Researcher: The target is a YkgJ family cysteine cluster protein from Planctomycetota, and the site combines helices, strands and loops bearing aromatic and charged residues.

Target sequence: MRDDAEISAWRLHAEHPLVTAFFLRAREEIADTVRVLRPLCLASGACCRFEEYGHRMYLSGLEAAFVVRRIDAFRAARARNPLRTLAVETPLSINEVAAAQTRGDCPYLHLGHCDAHTERPLGCRIFFCDKGADGLGAHWQSDLYERTHKETLALHEALALPYRYLEWREALLMLAQ

Starting minibinder, 77 residues: MRKSRRYQRILKENRRALRIVMKRHGGSSFQLRQHMYYLGSQLEELGATEENALEIAEEVAKELGMPEVVELVKKLR

Backbone model:
């Protein structure tokens, strides 16, 4: 099946040195921009409450595989420290993602905050409740994302990887196989 | 242009989502760009090589009577 081949390619390359270096540099570049511009953050969880706030999060299948691998490693490490959590945290199941689709929010939204905050996708790192970002023409987010997107396409071309741009929960369902 | 029921349903769903994004986030090209990439990817998966995600977005913005969004979509070309 086409989906199986694409998922296998993304999973295989999620730890590829060029892929890892690219996404980690993209995270650093976004963090640097945010430190300079200091956009408004309400800490409301709006980026995770998709249907309530009329928001969607999208990403490439490659980015999804990269992010999920790192989230799973982070949660597995946390589960080994019983002082930090009482339960063994596992990769998301298909049922957990489907439940989040029904709720209209991110499956990593937990008690009002993102349980995967440190490893969150690039789109989540660029999203802010800035008044400009909500329709007043905050072009820095669009310009930064556009450049990062073009570089993501170039990375796929350089590595001959299949490219798909997916909604976050769609990608999570594909990767939960 | 393909006229399958699946194709028409996907277009209808994406047009509805675009209306929400434009009404809610109007002048924010970040959310609009993300949706445009998503629509483009779905059209490619359906083999609709003549469809242009930007043309669809421009049509929706015109239907909503939002000239500032129309101009934003034109800049995304």

Modeller: All structures and binding outcomes here are computed, and none has been checked by experiment. Each design mutates the incumbent, the best binder so far.

Researcher: What about Q to W at position 34 with H to F at 35?

Modeller: In binder helix 2, Q34 rests against target Y58 and Y145, and H35 hydrogen-bonds to Y58. Predicted affinity falls sharply, and no reliable binding pose emerges. Crowding by tryptophan or the lost hydrogen bond could be responsible.

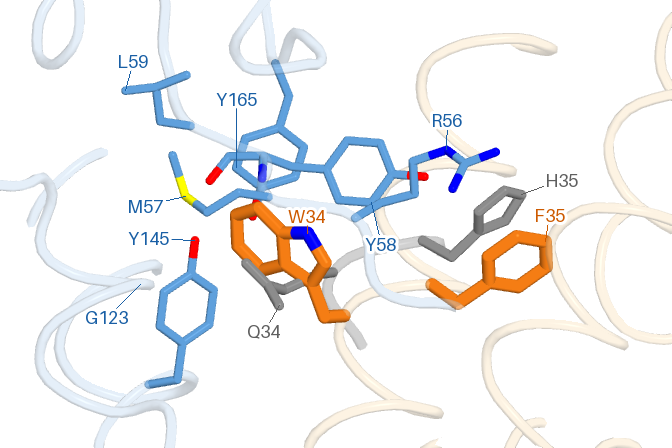
Q to W at 34 and H to F at 35 near target Y58 and Y145, with old side chains gray, new ones orange and target residues blue. Here and below, any dashes link polar atoms that lie close in one sampled model; the text counts only contacts that most of the models share.

Researcher: And F to L at position 30 with R to E at 33?

Modeller: Also in helix 2, F30 nestles among target G123, I126, F127, Q141 and Y145. R33 hydrogen-bonds to target S142 and forms a salt bridge with E146. The design badly underperforms in silico, with no dependable placement. Leucine may underfill the pocket, and glutamate probably repels E146.

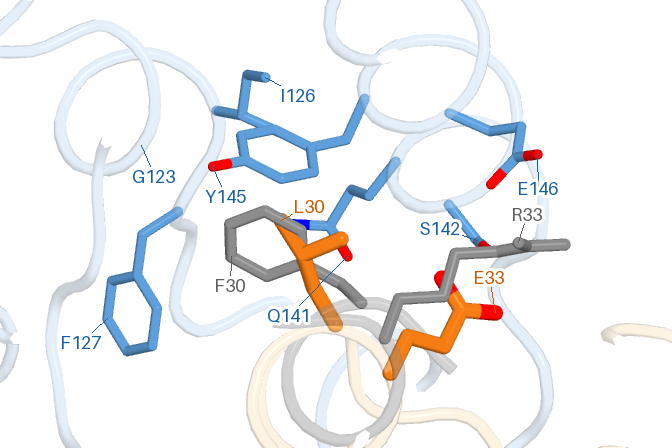
F to L at 30 and R to E at 33, with target F127 and E146.

Researcher: S to K at position 29 with Y to F at 37?

Modeller: Binder loop residue S29 hydrogen-bonds to target S142, while Y37 in helix 2 lies against target Y145, H149 and Y165. The pair is predicted to be harmless but no gain, so the incumbent stays. Lysine hydrogen-bonds to target H139, and phenylalanine keeps the ring's partners, suggesting the hydroxyl is dispensable.

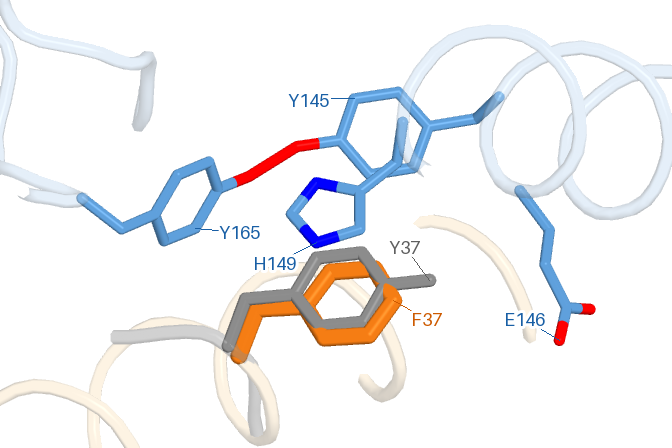
Y to F at 37, beside target Y145, H149 and Y165.

Researcher: Suppose F to L at position 30 comes with R to H at 33?

Modeller: These again replace the pocket ring and the partner of target E146. Predicted affinity falls, and the pose is uncertain. Mostly neutral histidine would avoid glutamate's repulsion, perhaps explaining the milder loss.

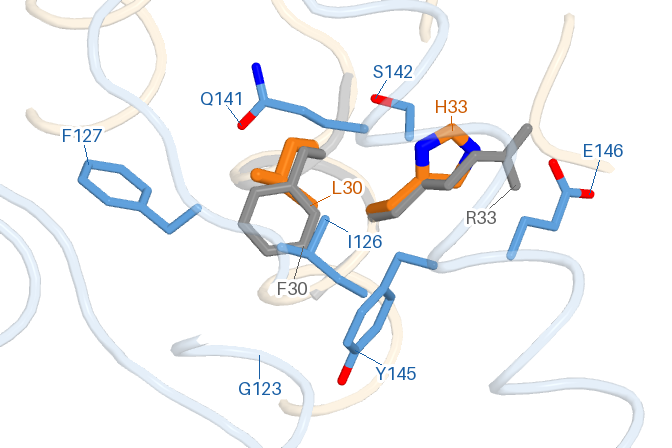
F to L at 30 and R to H at 33, with target I126 and E146.

Researcher: R to Q at position 33 with Y to N at 37?

Modeller: R33 pairs with target E146, and Y37 meets target Y145, H149 and Y165. This combination is predicted to be harmful. Its contacts are unresolved, but losing the charge, the ring or both is a plausible cause.

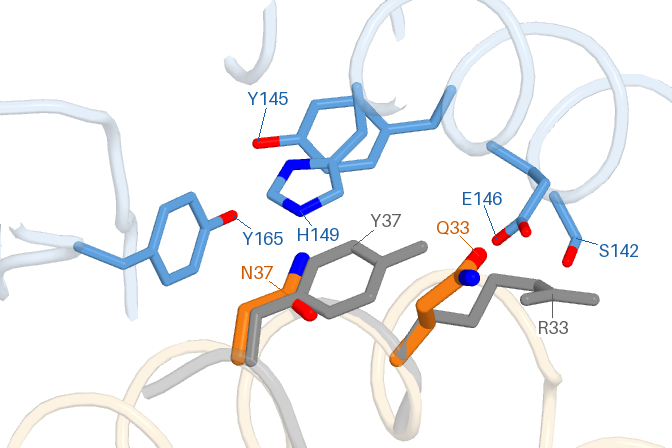
R to Q at 33 and Y to N at 37, near target E146 and H149.

Researcher: K to R at position 3 with Y to E at 38?

Modeller: Binder K3, in a loop, has no stable contact. Y38 in helix 2 touches target Y58, Y165 and L166 and hydrogen-bonds to E170. Predicted affinity falls steeply, leaving no trustworthy pose. An acid replacing a ring beside E170 is the likelier cause, though it isn't isolated.

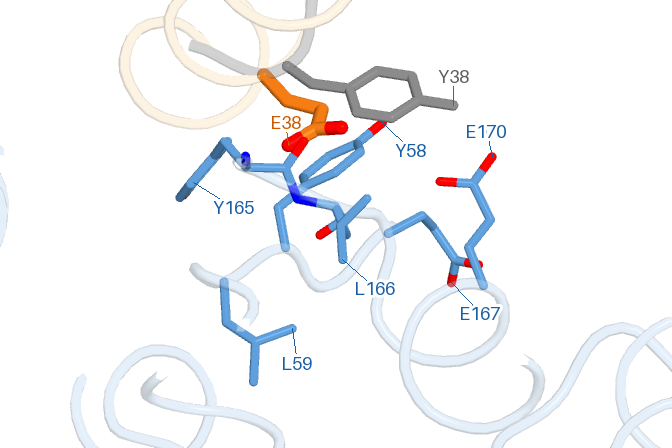
Y to E at 38, with target Y58, Y165 and E170.

Researcher: L to E at position 54 with I to V at 56?

Modeller: Both sit in binder helix 3 without lasting target contact. The design outperforms the start in silico and becomes the incumbent. Neither new residue engages the target, but hydrogen bonds appear from binder H25 to target K131 and from binder Q34 to target Y58's backbone. Binder S28's backbone also replaces S29 in bonding to target S142. The benefit may be indirect.

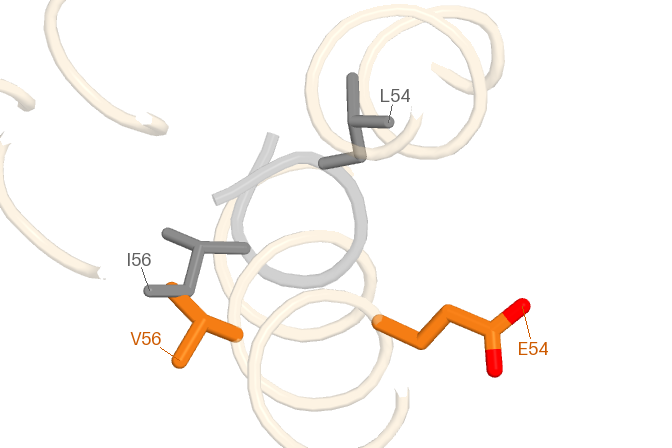
L to E at 54 and I to V at 56, with no target residue close enough to draw.

Researcher: F to I at position 30 with R to Y at 33?

Modeller: F30 still occupies the pocket by target I126 and F127, and R33 bridges to target E146. The mutations are predicted to be very harmful, and the binder cannot be placed reliably. Branched isoleucine may fit a ring's space poorly, and tyrosine offers no positive charge.

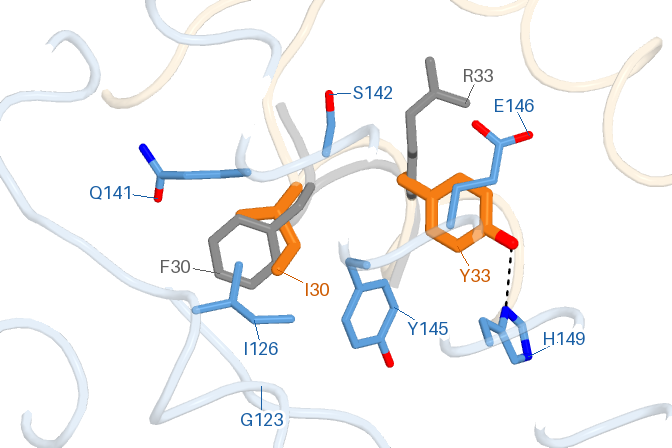
F to I at 30 and R to Y at 33, near target I126 and E146.

Researcher: R to H at position 24 with F to E at 30?

Modeller: R24 in binder helix 1 hydrogen-bonds to target E52's backbone, and F30 fills its pocket. Predicted affinity falls a long way, with no settled pose. Burying a charge among hydrophobic residues is probably costly, though losing arginine's reach may contribute.

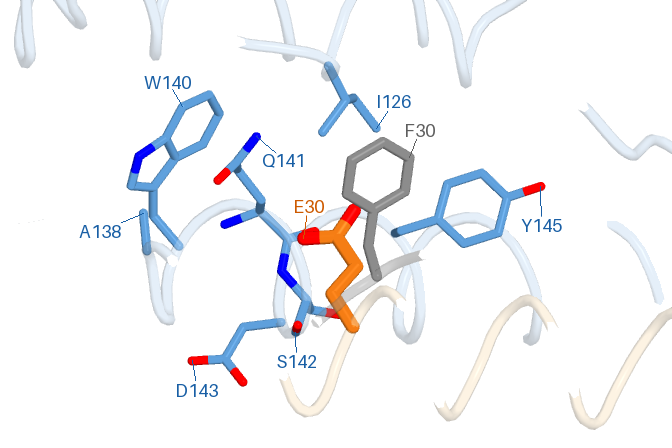
F to E at 30, among target I126, Q141 and Y145.

Researcher: H to M at position 35 with Y to N at 37?

Modeller: H35 touches and hydrogen-bonds to target Y58, while Y37 covers target Y145, H149 and Y165. This design underperforms heavily in silico, and its geometry is unclear. Both designs with asparagine at 37 lose ground, suggesting the ring matters, although each carries another mutation.

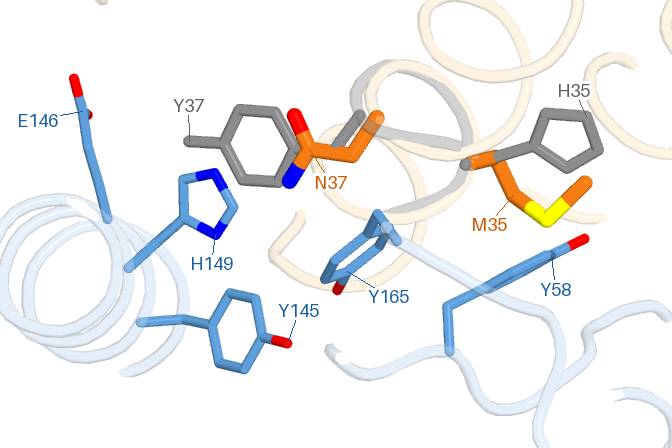
H to M at 35 and Y to N at 37, with target Y58 and Y165.

Researcher: L to I at position 32 with H to E at 35?

Modeller: L32 in helix 2 has no consistent target partner, and H35 bonds to target Y58. Predicted affinity rises, so both mutations carry forward. I32 stays off the interface, while E35 keeps the packing and hydrogen bond with Y58. A carboxylate may accept that bond better, but the credit cannot be divided.

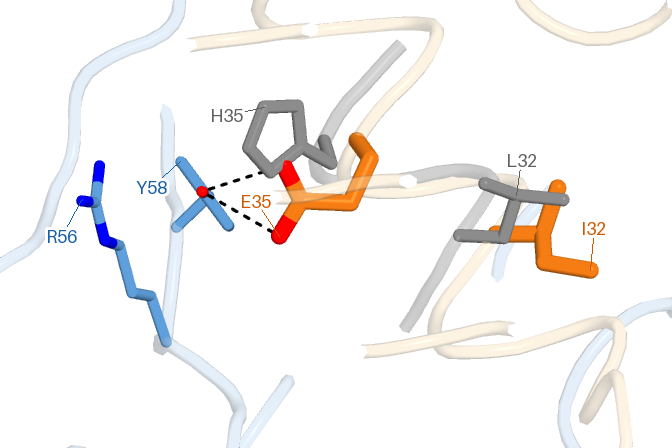
L to I at 32 and H to E at 35, with target R56 and Y58.

Researcher: N to S at position 14 with V to I at 21?

Modeller: In binder helix 1, N14 lacks a regular contact and V21 only grazes target G54. The design underperforms in silico. The new residues behave like the old, and the contacts shifting around target S142 don't clearly explain the loss.

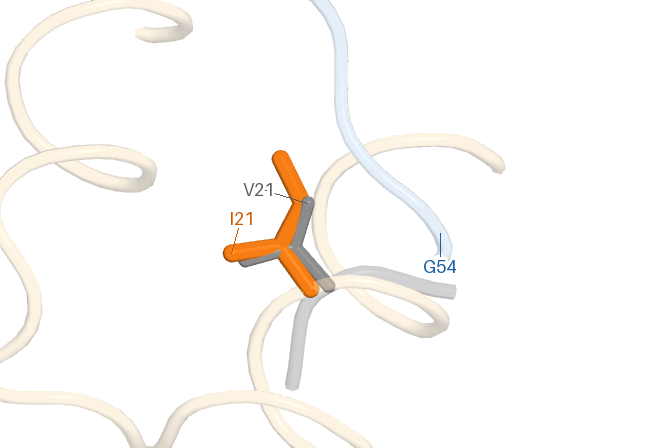
V to I at 21, beside target G54.

Researcher: S to D at position 28 with E to M at 45?

Modeller: Binder loop residue S28 brushes target L136 and G137, and E45 in helix 2 forms a salt bridge with target R164. Predicted affinity is about level, so neither is kept. D28 pairs with target K131, and M45 leans on target R2 and R164. These gains may offset the lost bridge.

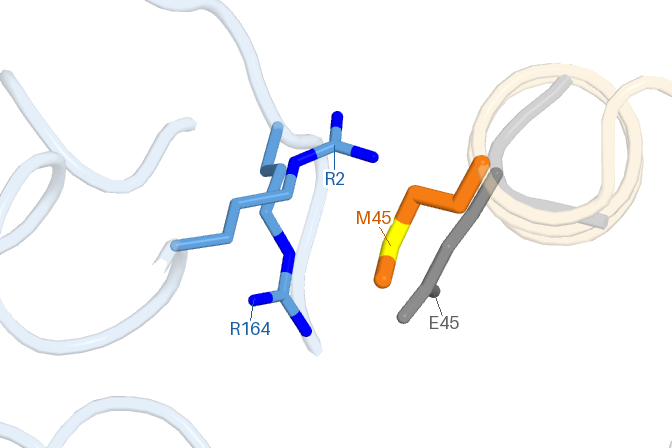
E to M at 45, with target R2 and R164.

Researcher: Q to Y at position 34 with E to L at 35?

Modeller: Q34 contacts target Y58 and Y145 and bonds to Y58's backbone, while E35 also hydrogen-bonds to Y58. The pair is predicted to be severely harmful, with no credible pose. As with tryptophan and phenylalanine here, added bulk or lost polar bonding may be responsible.

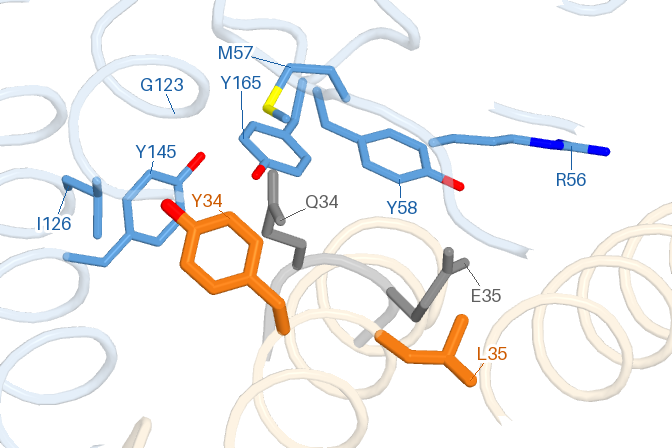
Q to Y at 34 and E to L at 35, near target Y58 and Y145.

Researcher: G to L at position 40 with E to K at 55?

Modeller: Neither G40 in binder helix 2 nor E55 in helix 3 holds a target contact. The pair is predicted to be helpful and joins the incumbent. Both remain off the interface, while binder S28 and R33 gain contacts with target S142. Replacing flexible glycine may steady the binding helix, though that is an inference.

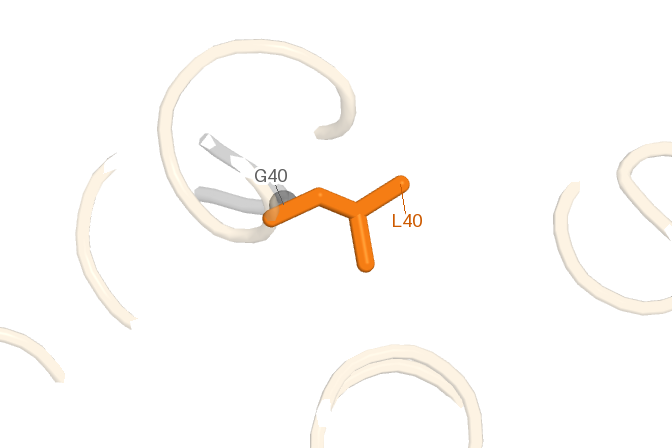
G to L at 40, with no target residue close enough to draw.

Researcher: S to M at position 28 with E to D at 45?

Modeller: S28's backbone bonds to target S142, and E45 lies against target R164 in a salt bridge. Predicted affinity falls greatly. M28 keeps the backbone bond and touches target H139, while D45 switches to target R2. Since methionine at 45 retains R164 contact and is tolerated, shorter reach may matter, but M28 could also be at fault.

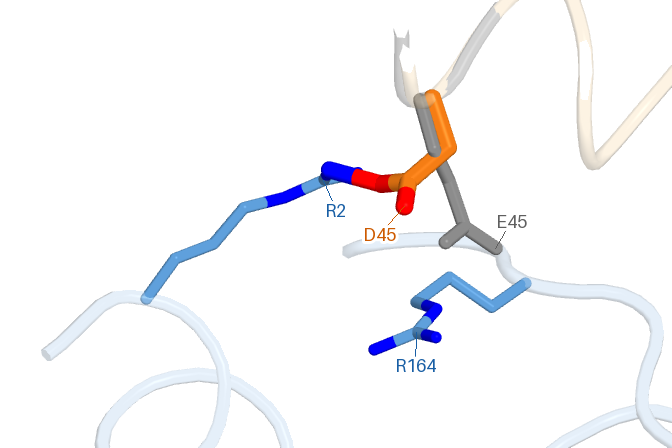
E to D at 45, with target R2 and R164.

Researcher: H to R at position 25 with E to S at 35?

Modeller: H25 in helix 1 now hydrogen-bonds to target Y53's backbone, and E35 to target Y58. In silico, the design underperforms by a wide margin, and its placement is doubtful. Serine may be too short to reach Y58, or arginine may fit the target loop poorly.

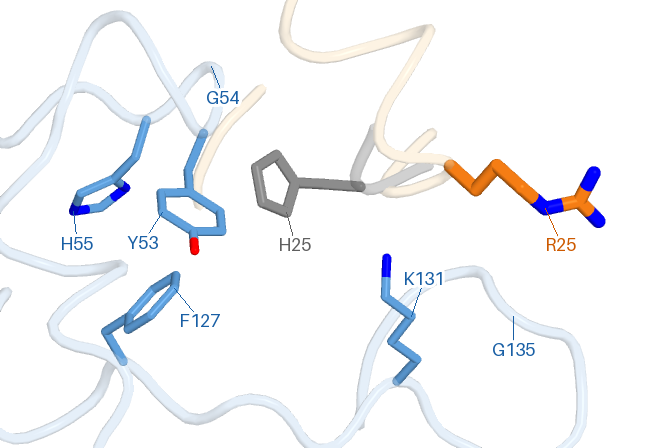
H to R at 25, near target Y53, G54 and K131.

Researcher: Which design is best overall?

Modeller: The one carrying I32, E35, L40, E54, K55 and V56. It far outperforms the start in silico, with a confidently modelled interface.

Final sequence: MRKSRRYQRILKENRRALRIVMKRHGGSSFQIRQEMYYLLSQLEELGATEENAEKVAEEVAKELGMPEVVELVKKLR

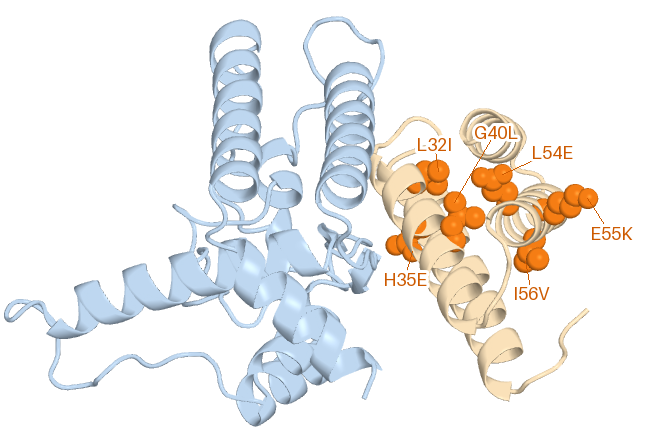
The final complex, with the target pale blue, the binder pale orange and mutated side chains as orange spheres.

Researcher: What does this target want from a binder?

Modeller: The predictions favor an interface carried by binder helix 2: phenylalanine at 30 for the pocket by target I126 and F127, tyrosine or phenylalanine at 37, and tyrosine at 38 by target Y165 and E170. Around these rings they favor arginine at 33 for target E146, glutamine at 34 and a hydrogen-bonding residue such as glutamate at 35 for target Y58, and a side chain at 45 long enough to reach target R164. Binder R24 and H25 add hydrogen bonds to the target's loop backbone, and mutations outside the interface can help too.

Because the mutations come in pairs, each preference is an inference. With that caution, the predictions argue against removing the rings, placing acids at 30, 33 or 38, and combining a bulky aromatic at 34 with a nonpolar residue at 35.